Side-chain preferences of a minibinder against a sigma-70 family sigma factor

A lone cysteine, set in a helix among aromatic and charged side chains, marked the site studied here. The target was a sigma-70 family RNA polymerase sigma factor, or possibly one domain of it, and the binder was an 88-residue miniprotein. Every structure was computed, and every statement about binding rests on a prediction for the interface rather than a measurement.

Target sequence: MDKVDYYFQHYQDAKRDLTIAKKLIENYKPISEDAFLYSLATRQTNEERVKTSKTNVRTENMALSFHDKFLAEEKEYQESLFEKYCHLKTDLDFFELAVSSVDEIMRDVVVDLVLAGLTWDELLPKHNVSRMTVSRYRQKALKQVKEYYRFVGKTLSING

Starting binder: MSLKDALFRIMRAMQEEPKKLEKIIAKNPGLSDGERKALLILIKALSSNISFYAAFFLNNKDRFPDDDDDDDDDEDVARLFQKFYALN

Modelled complex:
Amino acid sequence: MDKVDYYFQHYQDAKRDLTIAKKLIENYKPISEDAFLYSLATRQTNEERVKTSKTNVRTENMALSFHDKFLAEEKEYQESLFEKYCHLKTDLDFFELAVSSVDEIMRDVVVDLVLAGLTWDELLPKHNVSRMTVSRYRQKALKQVKEYYRFVGKTLSING
Amino acid sequence: MSLKDALFRIMRAMQEEPKKLEKIIAKNPGLSDGERKALLILIKALSSNISFYAAFFLNNKDRFPDDDDDDDDDEDVARLFQKFYALN
């Protein structure tokens, strides 16, 4: 599913995902070195049983490098948490601004429909519009938001 | 690369990208109204995230282990904060 189509239908779910991603960062607890050592020892034992090769000539040096492996895996995990959050937050902030920047005549209806998540039955009396008008506004706004994404993507790809 | 380094790189890129985009707009008067508006929207989205990341990183620094005990990285983050506060 196209990202813009997804956000037009599921913006509230995406905002929930952002909240979850933020909580993962805020509640992050480092993997304990003991848990990492146990995981590494289990993998090493199984791999050595399958492989009879001496490719790992310095088994005792594995213990000396354990701390470095722990730091590297911890670093990769933390980086992935922040990168995922950064990308999602930027995506949603851009989407929110793009929706809020559609043509003025339809903007209030589309913001309520897409960002606030009002049902069509709630929109009709609030904005004094027909279901046909809501449908037309939604289709027009979707096209305008997709054009904003297309322009940005083109600009970023050229300015490499 | 530490998590601090990755966050600092992201924050630096976010600070530099709005400036680059503003220059692209200025150097390309032939941009359509839609293209210009989309770039301005992106600039706004990127700019709004910089202060959030700087604040989040500094408020949660103790939660992110470092590969290095490097005070220069901390000074770089603090300088980014000062720039945001000095923009008033």

The starting binder, which could not be placed on the target with confidence, served as the first lead. Each candidate was made from the current lead and compared with it.

1. Scoring of I41L placed it above the starting design in predicted binding. With Ile41, in the binder's second helix, there had been no dependable pose; Leu41 lay against the target's Phe94, Leu97 and Tyr148. Leucine branches farther from the backbone and suits helices better, which may have helped it fit this hydrophobic patch. The candidate became the current lead.

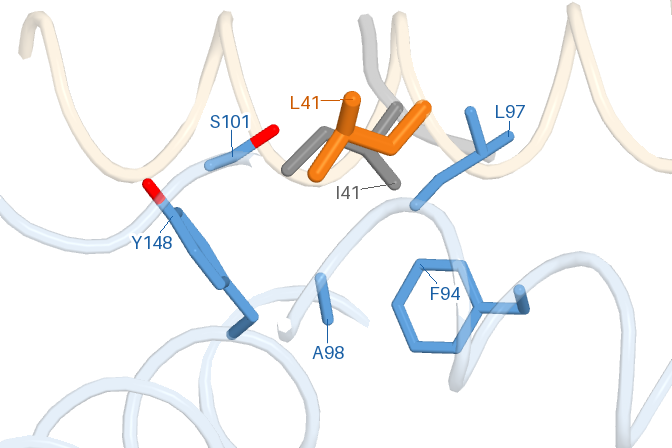
I41L beside the target's Phe94, Leu97 and Tyr148, with the old side chain in gray, the new one in orange and target residues in blue. Each close-up shows one of several predicted models, with close polar atoms joined by dashes; some don't hold up in repeat predictions, and the text doesn't count them.

2. The binding outlook for F64E was likely negative. The binder's Phe64, in a loop, had only grazed the target's Gln78, yet with glutamate the complex became uncertain. So faint a contact did not explain the loss, and the change was discarded.

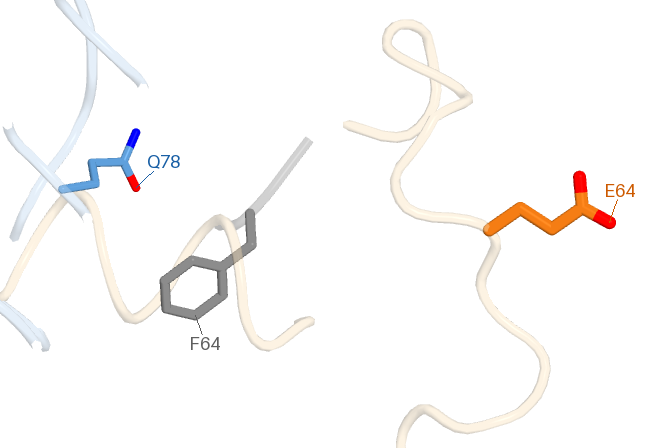
F64E near the target's Gln78, with the variant laid onto the earlier pose.

3. The model suggested that L42F hindered recognition of the target. Leu42, in the second helix, had rested on the target's Phe94 and Val152, whereas phenylalanine gave no reliable placement. A broad, rigid ring may have been too bulky there. The lead stood.

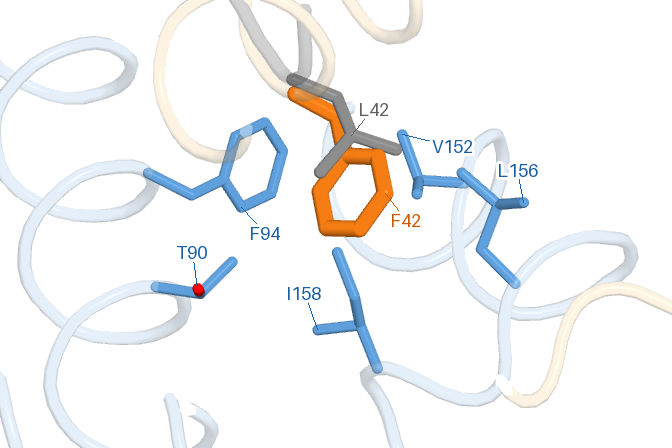
L42F among the target's Thr90, Phe94, Val152 and Leu156.

4. For L42K+N49T, the predicted change in binding was a large increase. Lys42 kept leucine's contacts with the target's Phe94 and Val152, presumably through its hydrocarbon stem. Farther along the helix, Thr49 preserved asparagine's contact with the target's Lys89 and hydrogen bond to Thr90, while also reaching Cys86. Threonine offers both a hydroxyl and a methyl group, a plausible match for this partly polar spot. The binder's Phe64 also met the target's Phe82. Neither change could be credited alone, and both were carried forward.

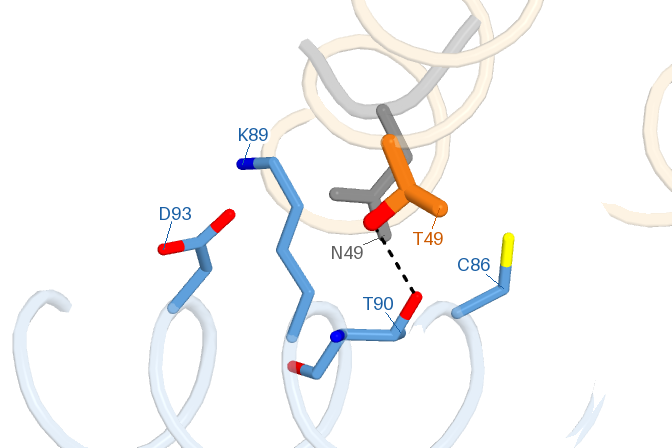
N49T beside the target's Cys86, Lys89 and Thr90.

5. L46M+R63H fell below the current lead in predicted binding. In the second helix, Met46 only brushed the target's Thr90, on which leucine had rested. Arg63 had hydrogen-bonded to the target backbone at Ile25 and Glu26, but the shorter histidine held no lasting contact. Either loss could have been responsible, and neither change was kept.

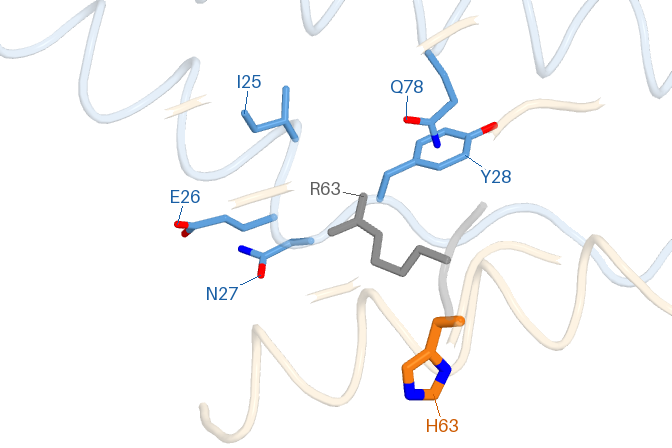
R63H near the target's Ile25, Glu26 and Gln78.

6. The predicted outlook for E17M+A38W was strongly negative. The binder's Glu17, in the first helix, had lightly touched the target's Leu156, while Ala38, in the second, had nestled against Tyr148 and Phe151. The candidate had no trustworthy pose and was dropped. Tryptophan probably overfilled the alanine's space, although Met17 could not be excluded as a cause.

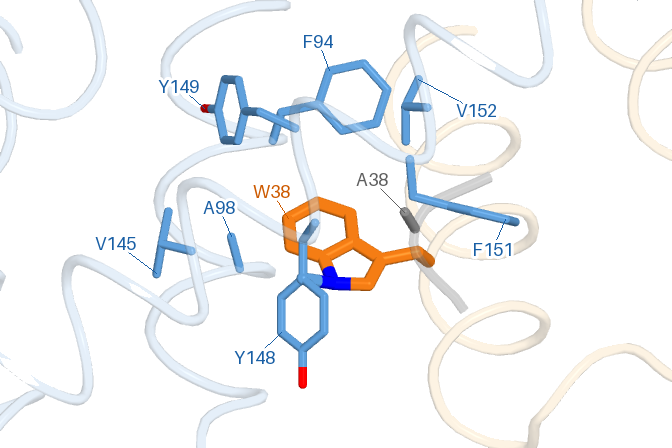
A38W among the target's Phe94, Tyr148, Phe151 and Val152.

7. According to the model, S2M+F52W enhanced recognition. Near the binder's amino terminus, Met2 skimmed the target's Lys75 just as serine had. In the second helix, Trp52 retained phenylalanine's contacts with the target's Ile25, Tyr85 and Lys89, and exchanged Lys22 for Phe82. The binder's Leu21 gained the target's Leu156, and its Arg63 traded the Glu26 backbone bond for one to Gln78. The larger ring may have filled this aromatic region better, but it was not tested alone. Both changes entered the lead.

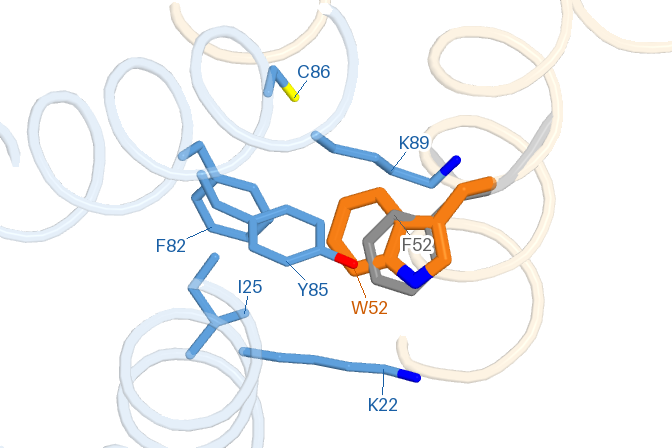
F52W beside the target's Ile25, Phe82, Tyr85 and Lys89.

8. The computed effect of E17F+F56T was a large decrease in binding. The binder's Glu17 had lain against the target's Leu156, and Phe56, in the second helix, had spanned Ile25, Glu26 and Phe82. No credible pose remained. Threonine could hardly cover the same surface, though the new ring at position 17 might also have interfered. The pair was rejected.

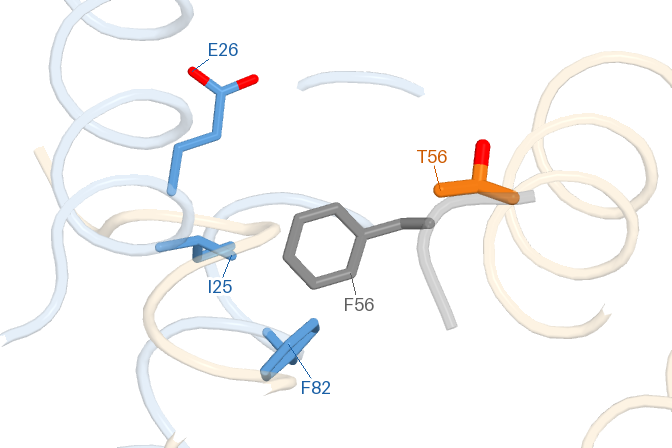
F56T near the target's Ile25, Glu26 and Phe82, with the variant laid onto the earlier pose.

9. Prediction placed E35L+F56L far below the current lead. The binder's Glu35, early in the second helix, had contacted the target's Phe151, and Phe56 again gave up its ring. The placement became unreliable and the candidate was set aside. Together with the previous result, this hinted that position 56 needed more than a smaller hydrophobic group, although a second change confounded each comparison.

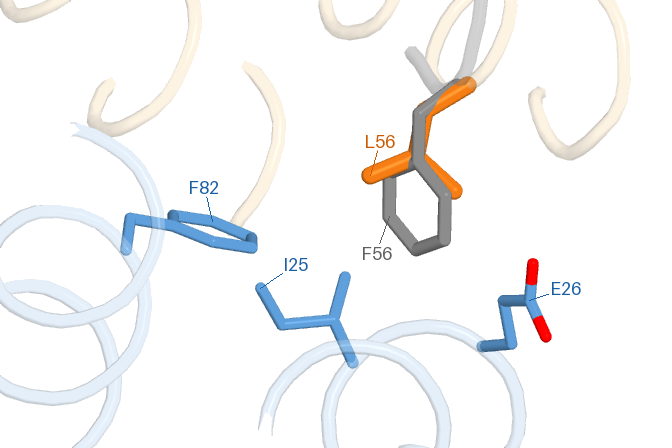
F56L beside the target's Ile25, Glu26 and Phe82.

10. For K37L, the binding outlook was likely negative. Lys37, in the second helix, had lain along the target's Tyr148; leucine made only glancing contact with that ring and Ser101. The target's Phe151 passed from the binder's Ala38 to Leu39, and the binder's Arg63 switched from Gln78 back to the Glu26 backbone. Lysine's longer, flexible chain probably suited the tyrosine better, and it was retained.

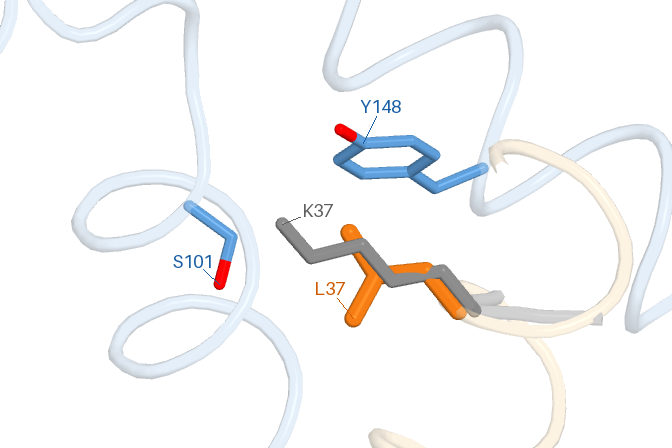
K37L beside the target's Ser101 and Tyr148.

11. The model suggested that R9K left recognition essentially unaffected. Neither arginine nor lysine at this first-helix position engaged the target consistently, and the positive charge was preserved. The change was not adopted.

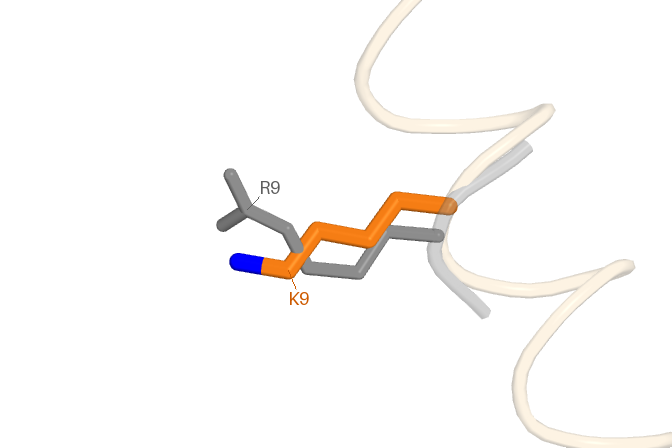
R9K, with no target residue close enough to be drawn.

12. L7M+L21I produced no appreciable change in predicted binding. In the first helix, Met7 rested on the target's Phe82 as leucine had, while Ile21 lost Leu156. The binder's Met2 gained the target's Gln78, Glu79 and Phe82, but its Leu3 left Lys75 and Gln78, and its Ile10 left Glu83. These shifts may have offset one another, and the lead stood.

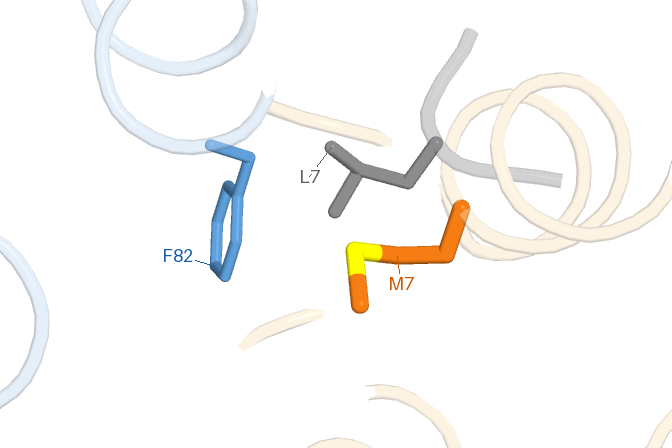
L7M beside the target's Phe82.

13. Scoring put A38Y+L39E far beneath the current lead in expected binding. In the second helix, Ala38 had fitted against the target's Tyr148 and Phe151, and Leu39 against Val152 and Thr155. The candidate could not be positioned convincingly and was discarded. Crowding by tyrosine, as suspected for tryptophan, or a charge on a largely nonpolar surface could each have accounted for this.

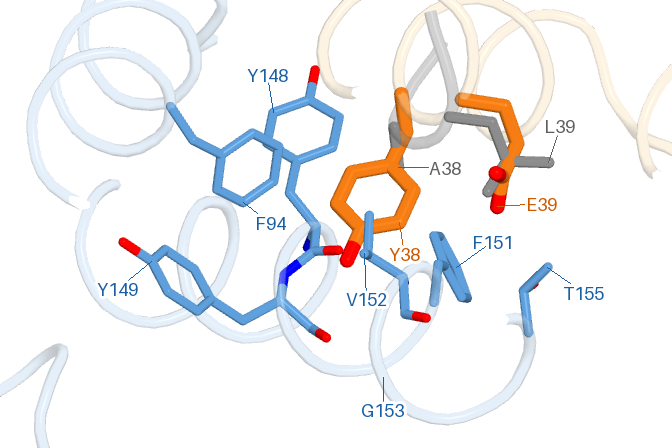
A38Y+L39E near the target's Tyr148, Phe151, Val152 and Thr155, with the variant laid onto the earlier pose.

14. The modelled outlook for A45K was strongly negative. Ala45, in the second helix, had sat against the target's Asp93 and Phe94. With lysine the binder adopted a different pose, in which this residue had no stable partner. Although the aspartate offered an opposite charge, there was apparently too little room for a long side chain. Alanine was kept.

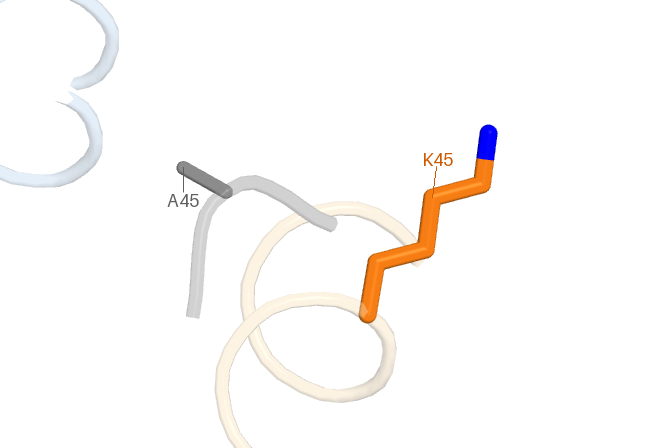
A45K, with the old binder laid onto the new pose and no target residue close enough to be drawn.

15. L7I+K42V was predicted to hinder recognition. The binder's Ile7 still met the target's Phe82, and Val42 still met Phe94 and Val152. Elsewhere, the binder's Leu3 moved from Lys75 and Gln78 to Phe82, its Ile10 gained Phe82 and Cys86, and its Leu21 lost Leu156. These contacts gave no clear explanation, though both new residues branch next to the backbone and may have suited their helices less well. Neither was retained.

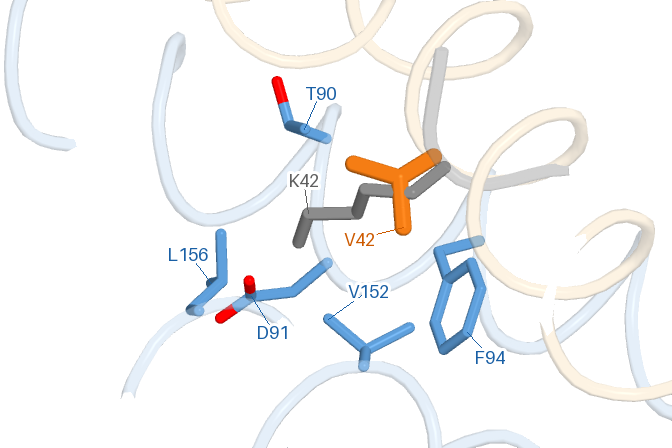
K42V among the target's Thr90, Phe94, Val152 and Leu156.

16. For I10Q, the computed change in binding was negligible. Ile10, in the first helix, had touched the target's Glu83, whereas glutamine lay against Phe82 and Cys86. The binder's Met2 gained Tyr28 and Phe82, and its Leu3 backbone hydrogen-bonded to Gln78. However, its Phe56 left Phe82, and its Arg63 lost the bonds to Ile25 and Gln78. The interface seemed to tolerate this exchange, and the lead was unchanged.

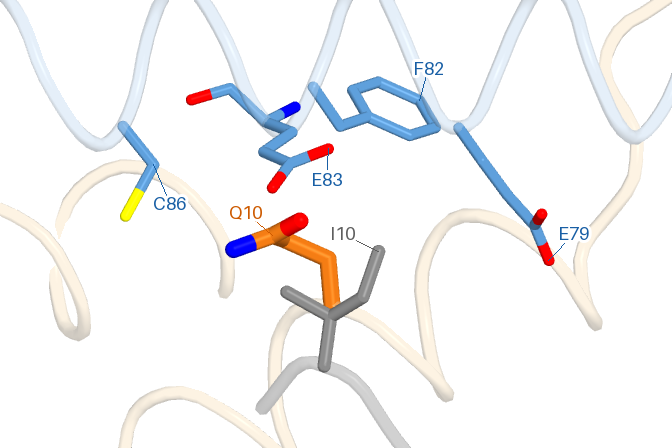
I10Q beside the target's Phe82, Glu83 and Cys86.

The best design was therefore candidate 7, carrying S2M+I41L+L42K+N49T+F52W. It had a confidently modelled interface and was predicted to bind far better than the start.

Final binder: MMLKDALFRIMRAMQEEPKKLEKIIAKNPGLSDGERKALLLKIKALSSTISWYAAFFLNNKDRFPDDDDDDDDDEDVARLFQKFYALN

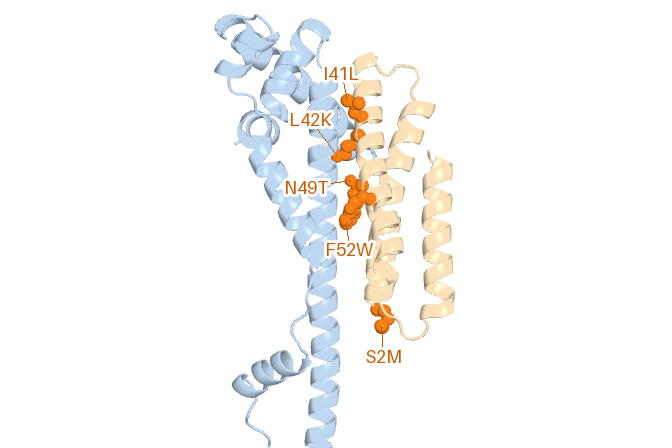
The whole final complex, with the target in pale blue, the binder in pale orange and side chains differing from the start as orange spheres.

The predictions favored an interface carried mainly by the binder's second helix. At one end, they preferred Leu41 against the target's Phe94, Leu97 and Tyr148, with long, flexible lysines at 37 and 42 beside aromatic rings. Small residues were favored at 45 and, less certainly, at 38, next to a nonpolar Leu39. In the middle, the preferred design placed Leu46 on the target's Thr90 and used the hydroxyl-bearing Ser48 and Thr49 to hydrogen-bond with Lys89, Asp93 and Thr90. At the other end, it set the aromatic Trp52, Tyr53 and Phe56 around the target's Phe82 and Ile25, with Arg63 adding hydrogen bonds that did not appear indispensable. The first helix tolerated some variation at 7, 9, 10 and 21.

The predictions argued against lysine at 45, phenylalanine at 42, leucine at 37 and glutamate at 64. On the evidence of paired changes only, they also discouraged large rings at 38, a negative charge at 39 and loss of the ring at 56.